# Substitutions in an antibody Fv against an HxlR-type protein

The target is an HTH hxlR-type domain-containing protein from Lactobacillaceae.

Target sequence: MYENEFDATMQLIRGKWKIRLIYELDSNPHSRFNNLQRNLKTITHKILAEQIQQMIDDNLVERHDFHEQPLHVEYNLTKKGKSLVPVVDVICDWGLENIDHLKLRETLCN

Starting Fv, numbered sequentially along each chain: VH: EVQLVESGGGLVQPKGSLKLSCAASGFTFDYTRMNWVRQAPGKGLEWVARITVFLNRAVTYYADSVKDRFTISRDDSQSMLYLQMNNLKTEDTAMYYCVRNRFNYWGQGTSVTVSS VL: DIQMTQSPASLSASVGETVTITCRASGNILNGLAWFQQKQGKSPQLLVYNANNLKDGVPSRFSGSGSGTQYSLKINSLQPEDFGSYYCQHKLEPPFTFGGGTKLEIK

A model of the two together, with the target as the first chain:
Amino acid sequence: MYENEFDATMQLIRGKWKIRLIYELDSNPHSRFNNLQRNLKTITHKILAEQIQQMIDDNLVERHDFHEQPLHVEYNLTKKGKSLVPVVDVICDWGLENIDHLKLRETLCN
Amino acid sequence: EVQLVESGGGLVQPKGSLKLSCAASGFTFDYTRMNWVRQAPGKGLEWVARITVFLNRAVTYYADSVKDRFTISRDDSQSMLYLQMNNLKTEDTAMYYCVRNRFNYWGQGTSVTVSS
Amino acid sequence: DIQMTQSPASLSASVGETVTITCRASGNILNGLAWFQQKQGKSPQLLVYNANNLKDGVPSRFSGSGSGTQYSLKINSLQPEDFGSYYCQHKLEPPFTFGGGTKLEIK
Repeated sequence: MYENEFDATMQLIRGKWKIRLIYELDSNPHSRFNNLQRNLKTITHKILAEQIQQMIDDNLVERHDFHEQPLHVEYNLTKKGKSLVPVVDVICDWGLENIDHLKLRETLCN
Repeated sequence: EVQLVESGGGLVQPKGSLKLSCAASGFTFDYTRMNWVRQAPGKGLEWVARITVFLNRAVTYYADSVKDRFTISRDDSQSMLYLQMNNLKTEDTAMYYCVRNRFNYWGQGTSVTVSS
Repeated sequence: DIQMTQSPASLSASVGETVTITCRASGNILNGLAWFQQKQGKSPQLLVYNANNLKDGVPSRFSGSGSGTQYSLKINSLQPEDFGSYYCQHKLEPPFTFGGGTKLEIK
């Protein structure tokens, strides 16, 4: 039970990594775990695994095991996950317009 | 699979008009930021225009070289992006590319030639 | 508006060599920089985004680096399929201007 729509939505995307992962998977469909970890730079293997599993449980990410040797697993946004991309875009555009660029280490919006 | 297919290019005289189209598939087009980028023959890439949606309104951006002459628009029900080009000049001669969001997917381009 | 100065404009190198292409922005672009490859007669293809993130499927011999106003694309052990034109682009905010391009020709 959620208090409201904001509560429900924020629980799906809250935290340091979930919005970043939505953007990464939108940019790189069929991503491998190690590629996601590399492109997020500072995320640990353990944290990435936990974030991905939470997003799978929330039906934002799907995992595809190709049952090969060596192991071949790919990750994609689900239809629900893809529908969040425009929402994240709006958040990013607002931030870029309203946050002093001198307070940003990097821009990820475009 | 993401696909972007441009059409509507051709030969047009200076001061003429032309409307380019881009058919999009393989992703959620609604509210996705879209761009046009052009490349004059033998020259580099030039960003032309962007359309996004903010607060249920289309928000558009244009390069100075095309401002007030070109209009970017979209029809989300048909997953179509458009570029209306008016008062065309010879320097508008280029290949025009439809480009998704953060420039990660490009169409094959449609050729526009402005010549008398 | 941010202007992008790309160098060199053209470059000739042999298969197996390592080359570096540079881009300078007229102001801080906060690592909002992309590199594109364009083969003759084809659409541009994204290689690197956010200055040093490889697009999926891009060989690891490509790497991006830099920060602030200065950025580079390095190609180790050039292969025949690497020849073509390369462009940088800043992605801070519109207008999203491109560098002038580098034509990479194989000797």

All structures and binding effects here are computed by a prediction model, so they are plausible estimates rather than measurements.

## The first heavy-chain loop

What happens on changing heavy Tyr31 to Phe, where the tyrosine rests against Pro86 in a target helix?

Result: Predicted binding is essentially unchanged, and the starting design remains the baseline, the best design so far against which each candidate is judged. Phenylalanine also lies against target Pro86, which suggests that this contact relies on the ring and has little use for the hydroxyl.

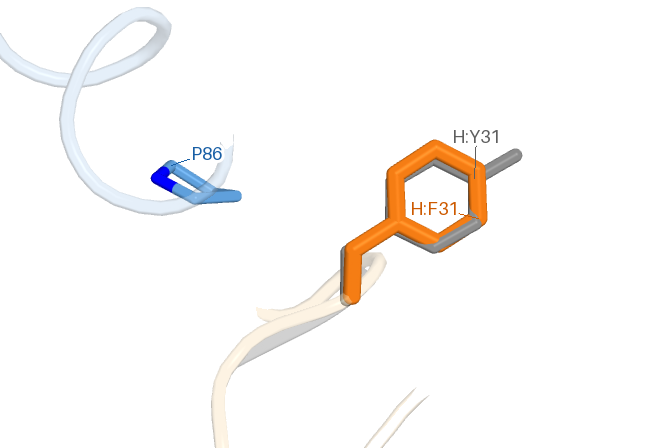
Heavy Tyr31 to Phe beside target Pro86, with the old side chain gray, the new one orange and the target blue. Throughout, dashed lines are the polar contacts of just the one model drawn; the text follows the consensus of the predictions, so the two can differ.

Heavy Arg33 lies against target Asp89, forms salt bridges with it and Asp93, and hydrogen bonds to the target backbone at Asp89 and Cys109. How does heavy Arg33 to Tyr fare?

Result: This candidate ranks about level with the baseline and is not kept. Tyrosine gives up the salt bridges but still touches target Asp89 and hydrogen bonds to Asp93. Heavy Tyr31 and Leu55 gain contacts along the same helix, which may offset the lost charge.

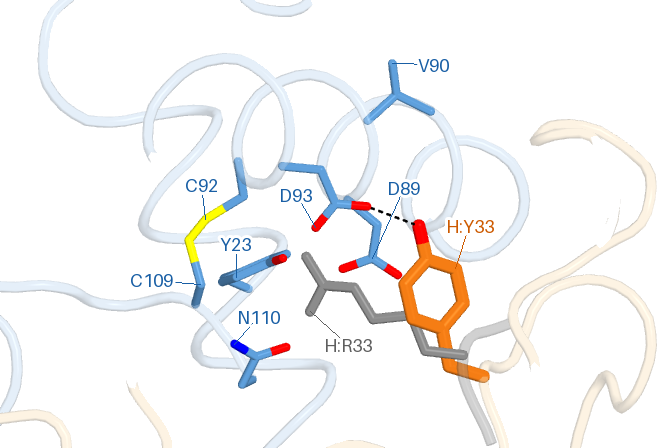
Heavy Arg33 to Tyr among target Asp89, Asp93, Cys109 and Asn110.

What about heavy Arg33 to Asn, which puts a short amide in place of the arginine bridging target Asp89 and Asp93?

Result: The modelled interaction gets weaker. Asparagine hydrogen bonds to target Asp93 but no longer engages Asp89 or Cys109. Since the uncharged tyrosine is tolerated, lost reach is a likelier explanation than lost charge alone.

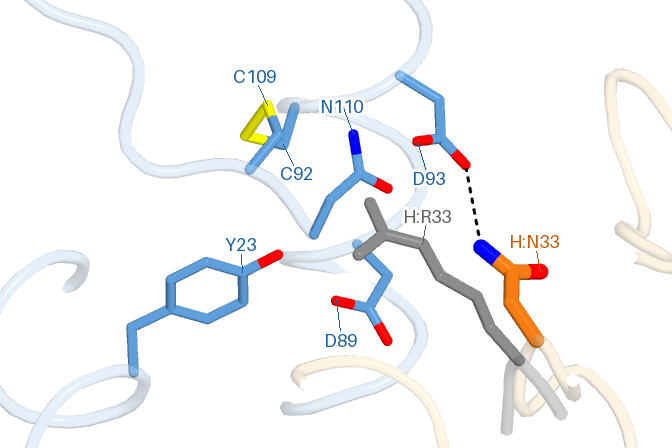
Heavy Arg33 to Asn, shown with target Asp89, Asp93 and Cys109.

## The second and third light-chain loops

Light Phe96, in CDR-L3, sits against the target's last residue, Asn110. What follows from changing light Phe96 to Asn?

Result: Predicted binding is reduced. The asparagine makes no lasting contact with the target. The ring probably provides a broad surface for the end of the target chain to rest on, which a small polar group cannot supply.

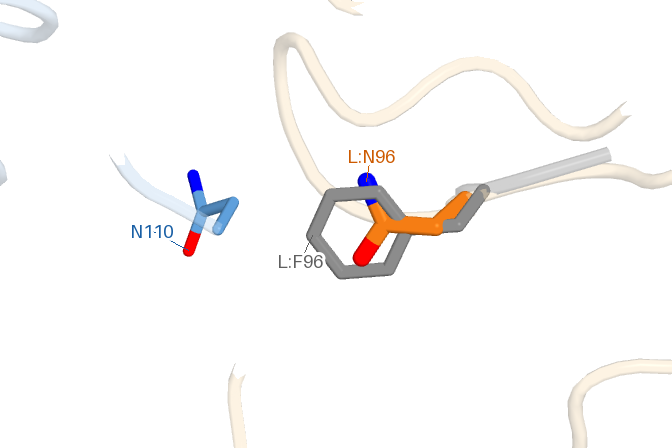
Light Phe96 to Asn, shown with target Asn110.

Does light Asn50 to Met make a difference, given that this CDR-L2 asparagine only grazes target Glu24, Thr107 and Leu108?

Result: The prediction comes out about even, so the baseline stands. Methionine settles against target Leu108, while light Leu30 loses its contact with target His101. The new hydrophobic contact may be too minor to matter, or the gain and loss may cancel.

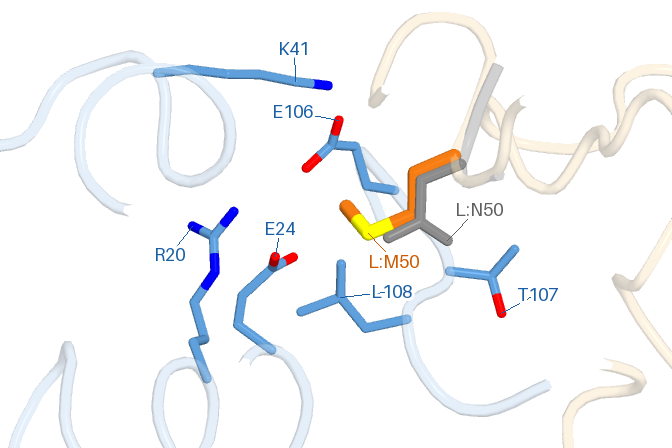
Light Asn50 to Met near target Glu24, Thr107 and Leu108.

Further along CDR-L2, light Lys55 makes only glancing contact with target Ser27 and Asn28. What does light Lys55 to Met do?

Result: The candidate comes out ahead in the prediction and becomes the baseline. Methionine fits against both target residues, where a helix gives way to a loop. Heavy Arg102 also shifts its contacts, gaining target Asp26, Ser27 and the Leu108 backbone as close partners while losing Cys109 and Asn110. A flexible, uncharged side chain probably suits this spot because it can nestle in without the cost of stripping water from a charge.

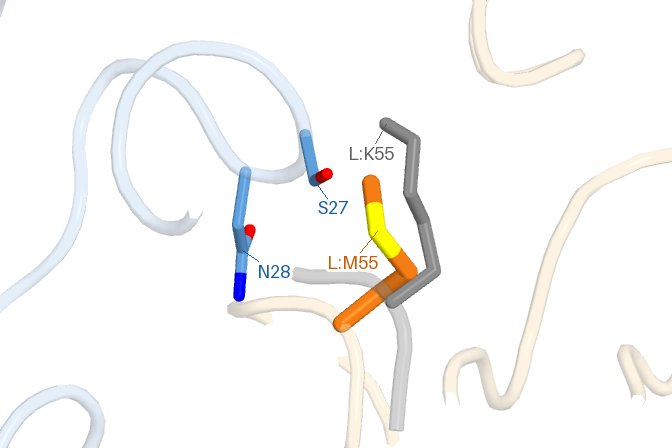
Light Lys55 to Met beside target Ser27 and Asn28.

Light Asn53 hydrogen bonds to target Glu24 and Lys41, and it both touches target Asn39 and bonds to its backbone. How does light Asn53 to Gln compare?

Result: It ranks far worse. Glutamine keeps the contacts with target Asn39 but loses the bonds to Glu24 and Lys41. The amide chemistry is the same, so the extra methylene likely carries the group out of position for those partners.

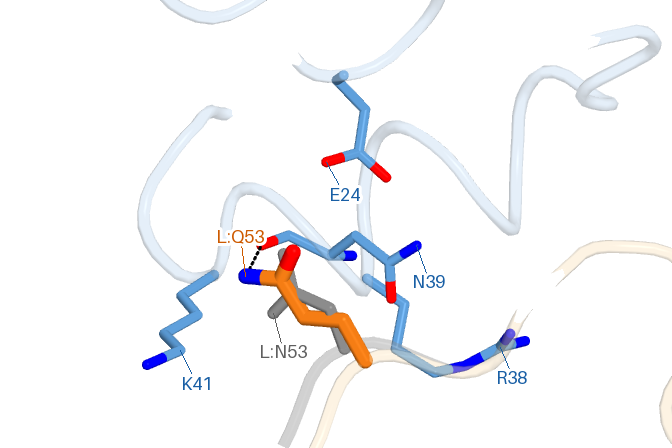
Light Asn53 to Gln among target Glu24, Arg38, Asn39 and Lys41.

In CDR-L3, light Lys91 lies against target Asn110 and shares hydrogen bonds with it that involve each residue's backbone. What is the effect of light Lys91 to Asn?

Result: The candidate falls behind in the prediction. Asparagine makes the same kinds of contact, so the local picture does not explain the drop. The effect may be indirect, as heavy Arg33 loses a hydrogen bond to target Asn110 and heavy Arg102 fits less closely against target Asp26 and Ser27.

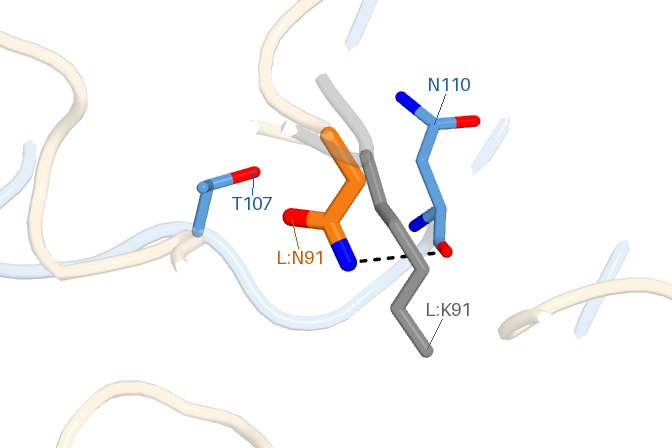
Light Lys91 to Asn near target Thr107 and Asn110.

Next door, light Leu92 touches target Thr107 and bonds through its own backbone to target Asn110. What comes of light Leu92 to His?

Result: The modelled interaction weakens. The backbone bond survives, but the contact with target Thr107 disappears. A flat, polar imidazole probably fits this surface less well than a branched aliphatic side chain.

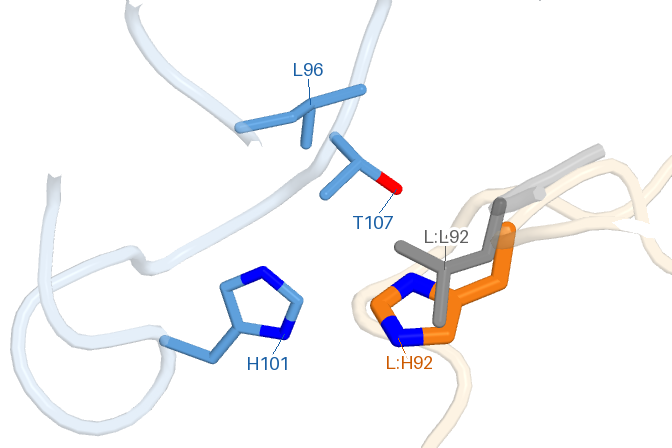
Light Leu92 to His with target Leu96, His101 and Thr107.

## Around the target's aspartates and C-terminus

In the current baseline, heavy Arg33 forms salt bridges with target Asp89 and Asp93 and hydrogen bonds to target Asn110 and the Cys109 backbone. Where does heavy Arg33 to Ser rank?

Result: It ranks worse. Serine merely brushes target Asp93 and replaces none of those bonds. Together with the tyrosine and asparagine candidates, this suggests that the position needs a side chain long enough to engage target Asp89 as well.

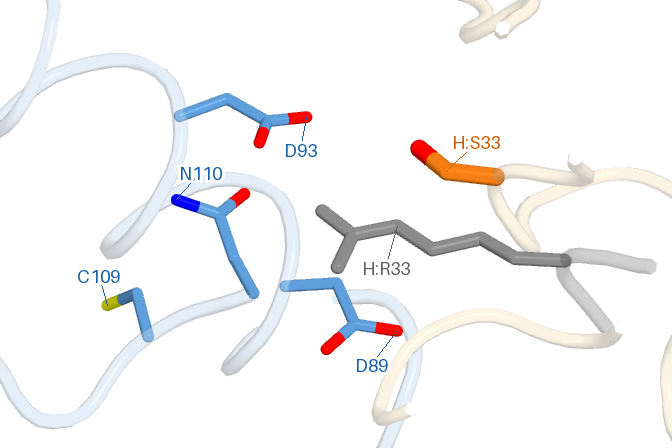
Heavy Arg33 to Ser with target Asp89, Asp93, Cys109 and Asn110.

Heavy Asn104, in CDR-H3, hydrogen bonds to the target backbone at Asp26 and Ser27. How does the prediction respond to heavy Asn104 to Glu?

Result: Predicted binding is sharply reduced. The backbone bonds vanish, and the new carboxylate sits close to the negatively charged target Asp26. Heavy Arg102 loses contacts in the same area. Charge repulsion and the loss of a hydrogen bond donor are the likely causes.

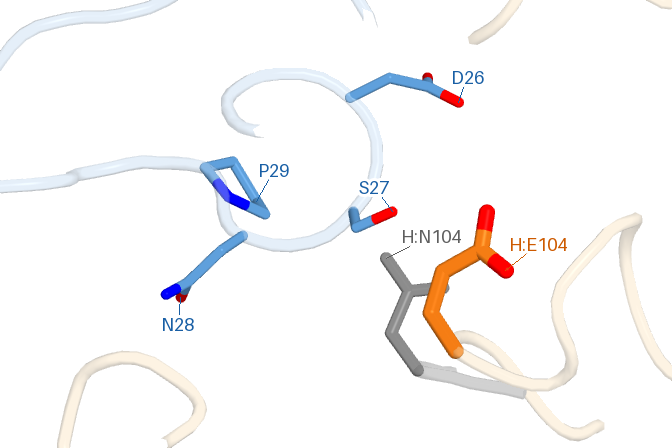
Heavy Asn104 to Glu beside target Asp26, Ser27, Asn28 and Pro29.

What if light Phe96, whose ring supports target Asn110, is changed to Thr?

Result: This candidate comes out behind in the prediction. Threonine has no stable target contact, and heavy Arg33 loses its salt bridge with target Asp89. Both small polar replacements give up the contact with target Asn110, which supports the idea that the ring's bulk matters.

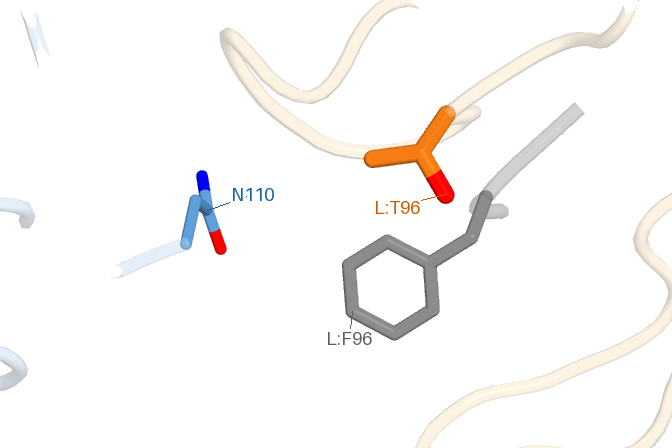
Light Phe96 to Thr, shown with target Asn110.

## Facing the target's basic residues

Heavy Thr28, in CDR-H1, has no consistent contact with the target. What does heavy Thr28 to Glu bring?

Result: Predicted binding is improved, and the substitution joins light Met55 in the baseline. Glutamate reaches target Lys79, with Lys82 nearby. No salt bridge is seen, but a longer, negative side chain plausibly benefits from this positive stretch of helix.

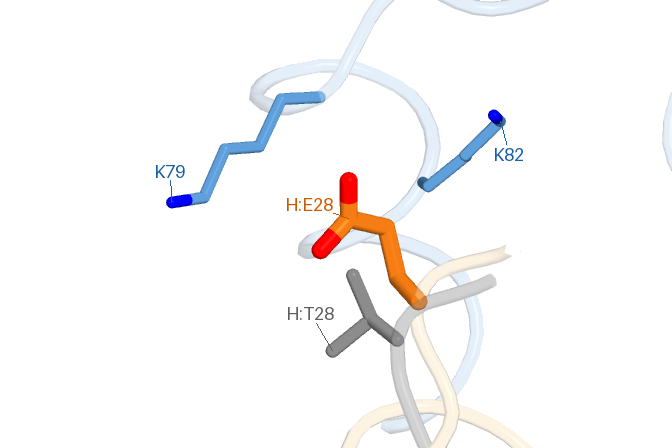
Heavy Thr28 to Glu near target Lys79 and Lys82.

Light Asn52 hydrogen bonds to target Lys41 through both its backbone and its side chain. How does light Asn52 to Glu turn out?

Result: The modelled interaction gets weaker. Glutamate touches target Lys41, but the hydrogen bonds are gone and no salt bridge takes their place. An opposite charge apparently does not make up for the well-placed bonds of the shorter amide.

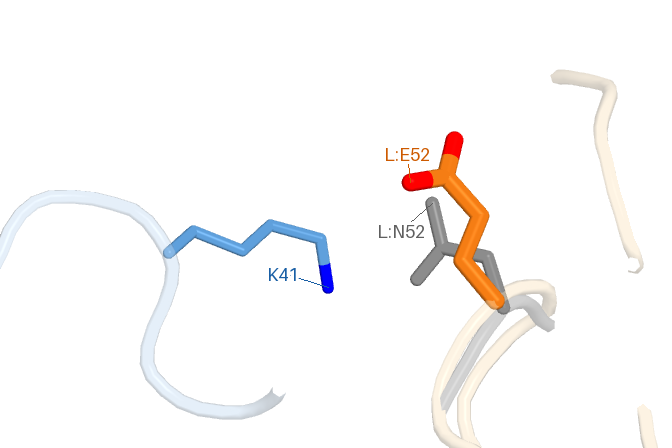
Light Asn52 to Glu beside target Lys41.

Light Leu54 meets the target through its backbone, which hydrogen bonds to target Asn28 and Asn39. What happens with light Leu54 to Tyr?

Result: The modelled interaction gets stronger, making this candidate the baseline. The backbone keeps its bonds and adds another to target Asn35, while the ring lies against target Arg38. Aromatic rings pair well with arginine, so the gain plausibly comes from giving the side chain a contact of its own. Elsewhere, heavy Asn56 gains a bond to the target Pro86 backbone, and heavy Arg102 loses its salt bridge with target Asp89.

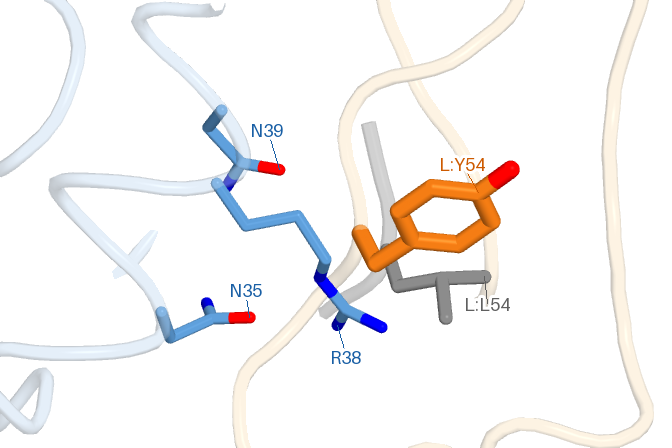
Light Leu54 to Tyr with target Asn35, Arg38 and Asn39.

## The third heavy-chain loop

Heavy Arg102 touches target Tyr23, Asp26, Ser27 and Asn110, forming a salt bridge with Asp26 and a hydrogen bond to the target Leu108 backbone. What is the outcome of heavy Arg102 to Ile?

Result: The candidate lands far behind in the prediction, and arginine stays. Isoleucine still touches target Ser27 and Asn110 but loses Tyr23, the salt bridge and the backbone bond. Arginine's length and charge probably let it span the gap between a target helix and the C-terminal tail, which a short hydrophobic residue cannot do.

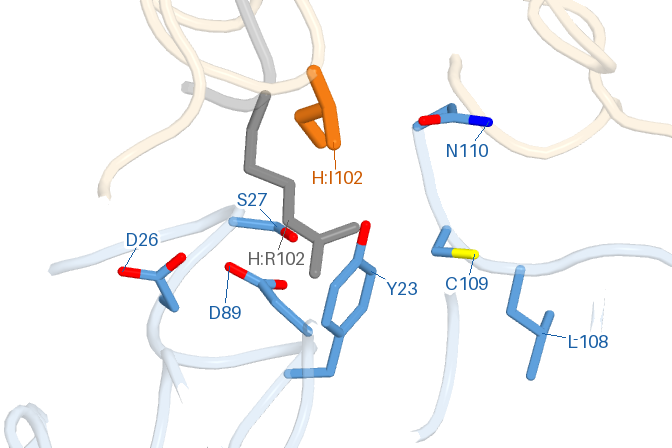
Heavy Arg102 to Ile among target Tyr23, Asp26, Ser27, Leu108 and Asn110.

## The whole interface

The best design overall carries light Lys55 to Met, heavy Thr28 to Glu and light Leu54 to Tyr. It ranks far better than the starting design, and its interface is predicted with confidence.

Final sequence: VH: EVQLVESGGGLVQPKGSLKLSCAASGFEFDYTRMNWVRQAPGKGLEWVARITVFLNRAVTYYADSVKDRFTISRDDSQSMLYLQMNNLKTEDTAMYYCVRNRFNYWGQGTSVTVSS VL: DIQMTQSPASLSASVGETVTITCRASGNILNGLAWFQQKQGKSPQLLVYNANNYMDGVPSRFSGSGSGTQYSLKINSLQPEDFGSYYCQHKLEPPFTFGGGTKLEIK

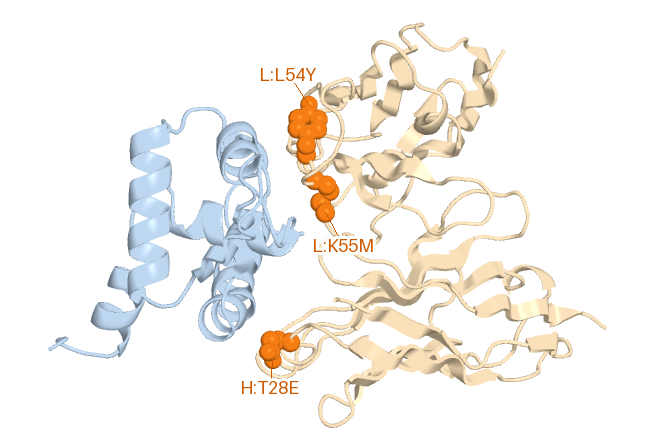
The final complex, with the target pale blue, the binder pale orange and the side chains that differ from the start as orange spheres.

What does this target want from a binder?

Around target Asp26 and Ser27, the predictions favor a long, positive side chain at heavy position 102 and a neutral hydrogen bond donor at heavy position 104. Facing target Asp89 and Asp93, they favor reach and hydrogen bonding at heavy position 33, where arginine is retained and tyrosine does about as well in the starting design. Along the target's tail, they favor keeping the ring of light Phe96, the aliphatic side chain of light Leu92 and, for less clear reasons, light Lys91.

In CDR-L2, the preferred pattern is short amides at light positions 52 and 53 for bonding to target Lys41 and Glu24, followed by tyrosine against target Arg38 and methionine against target Asn28. An acidic residue is favored at heavy position 28, which touches target Lys82 in the final model and Lys79 when first introduced.

Each predicted gain comes from a position whose original side chain does little at the interface. The predictions disfavor shrinking the large residues already in contact, placing a negative charge beside target Asp26, and lengthening the asparagines that already make hydrogen bonds, even when the substitution looks conservative or offers a complementary charge.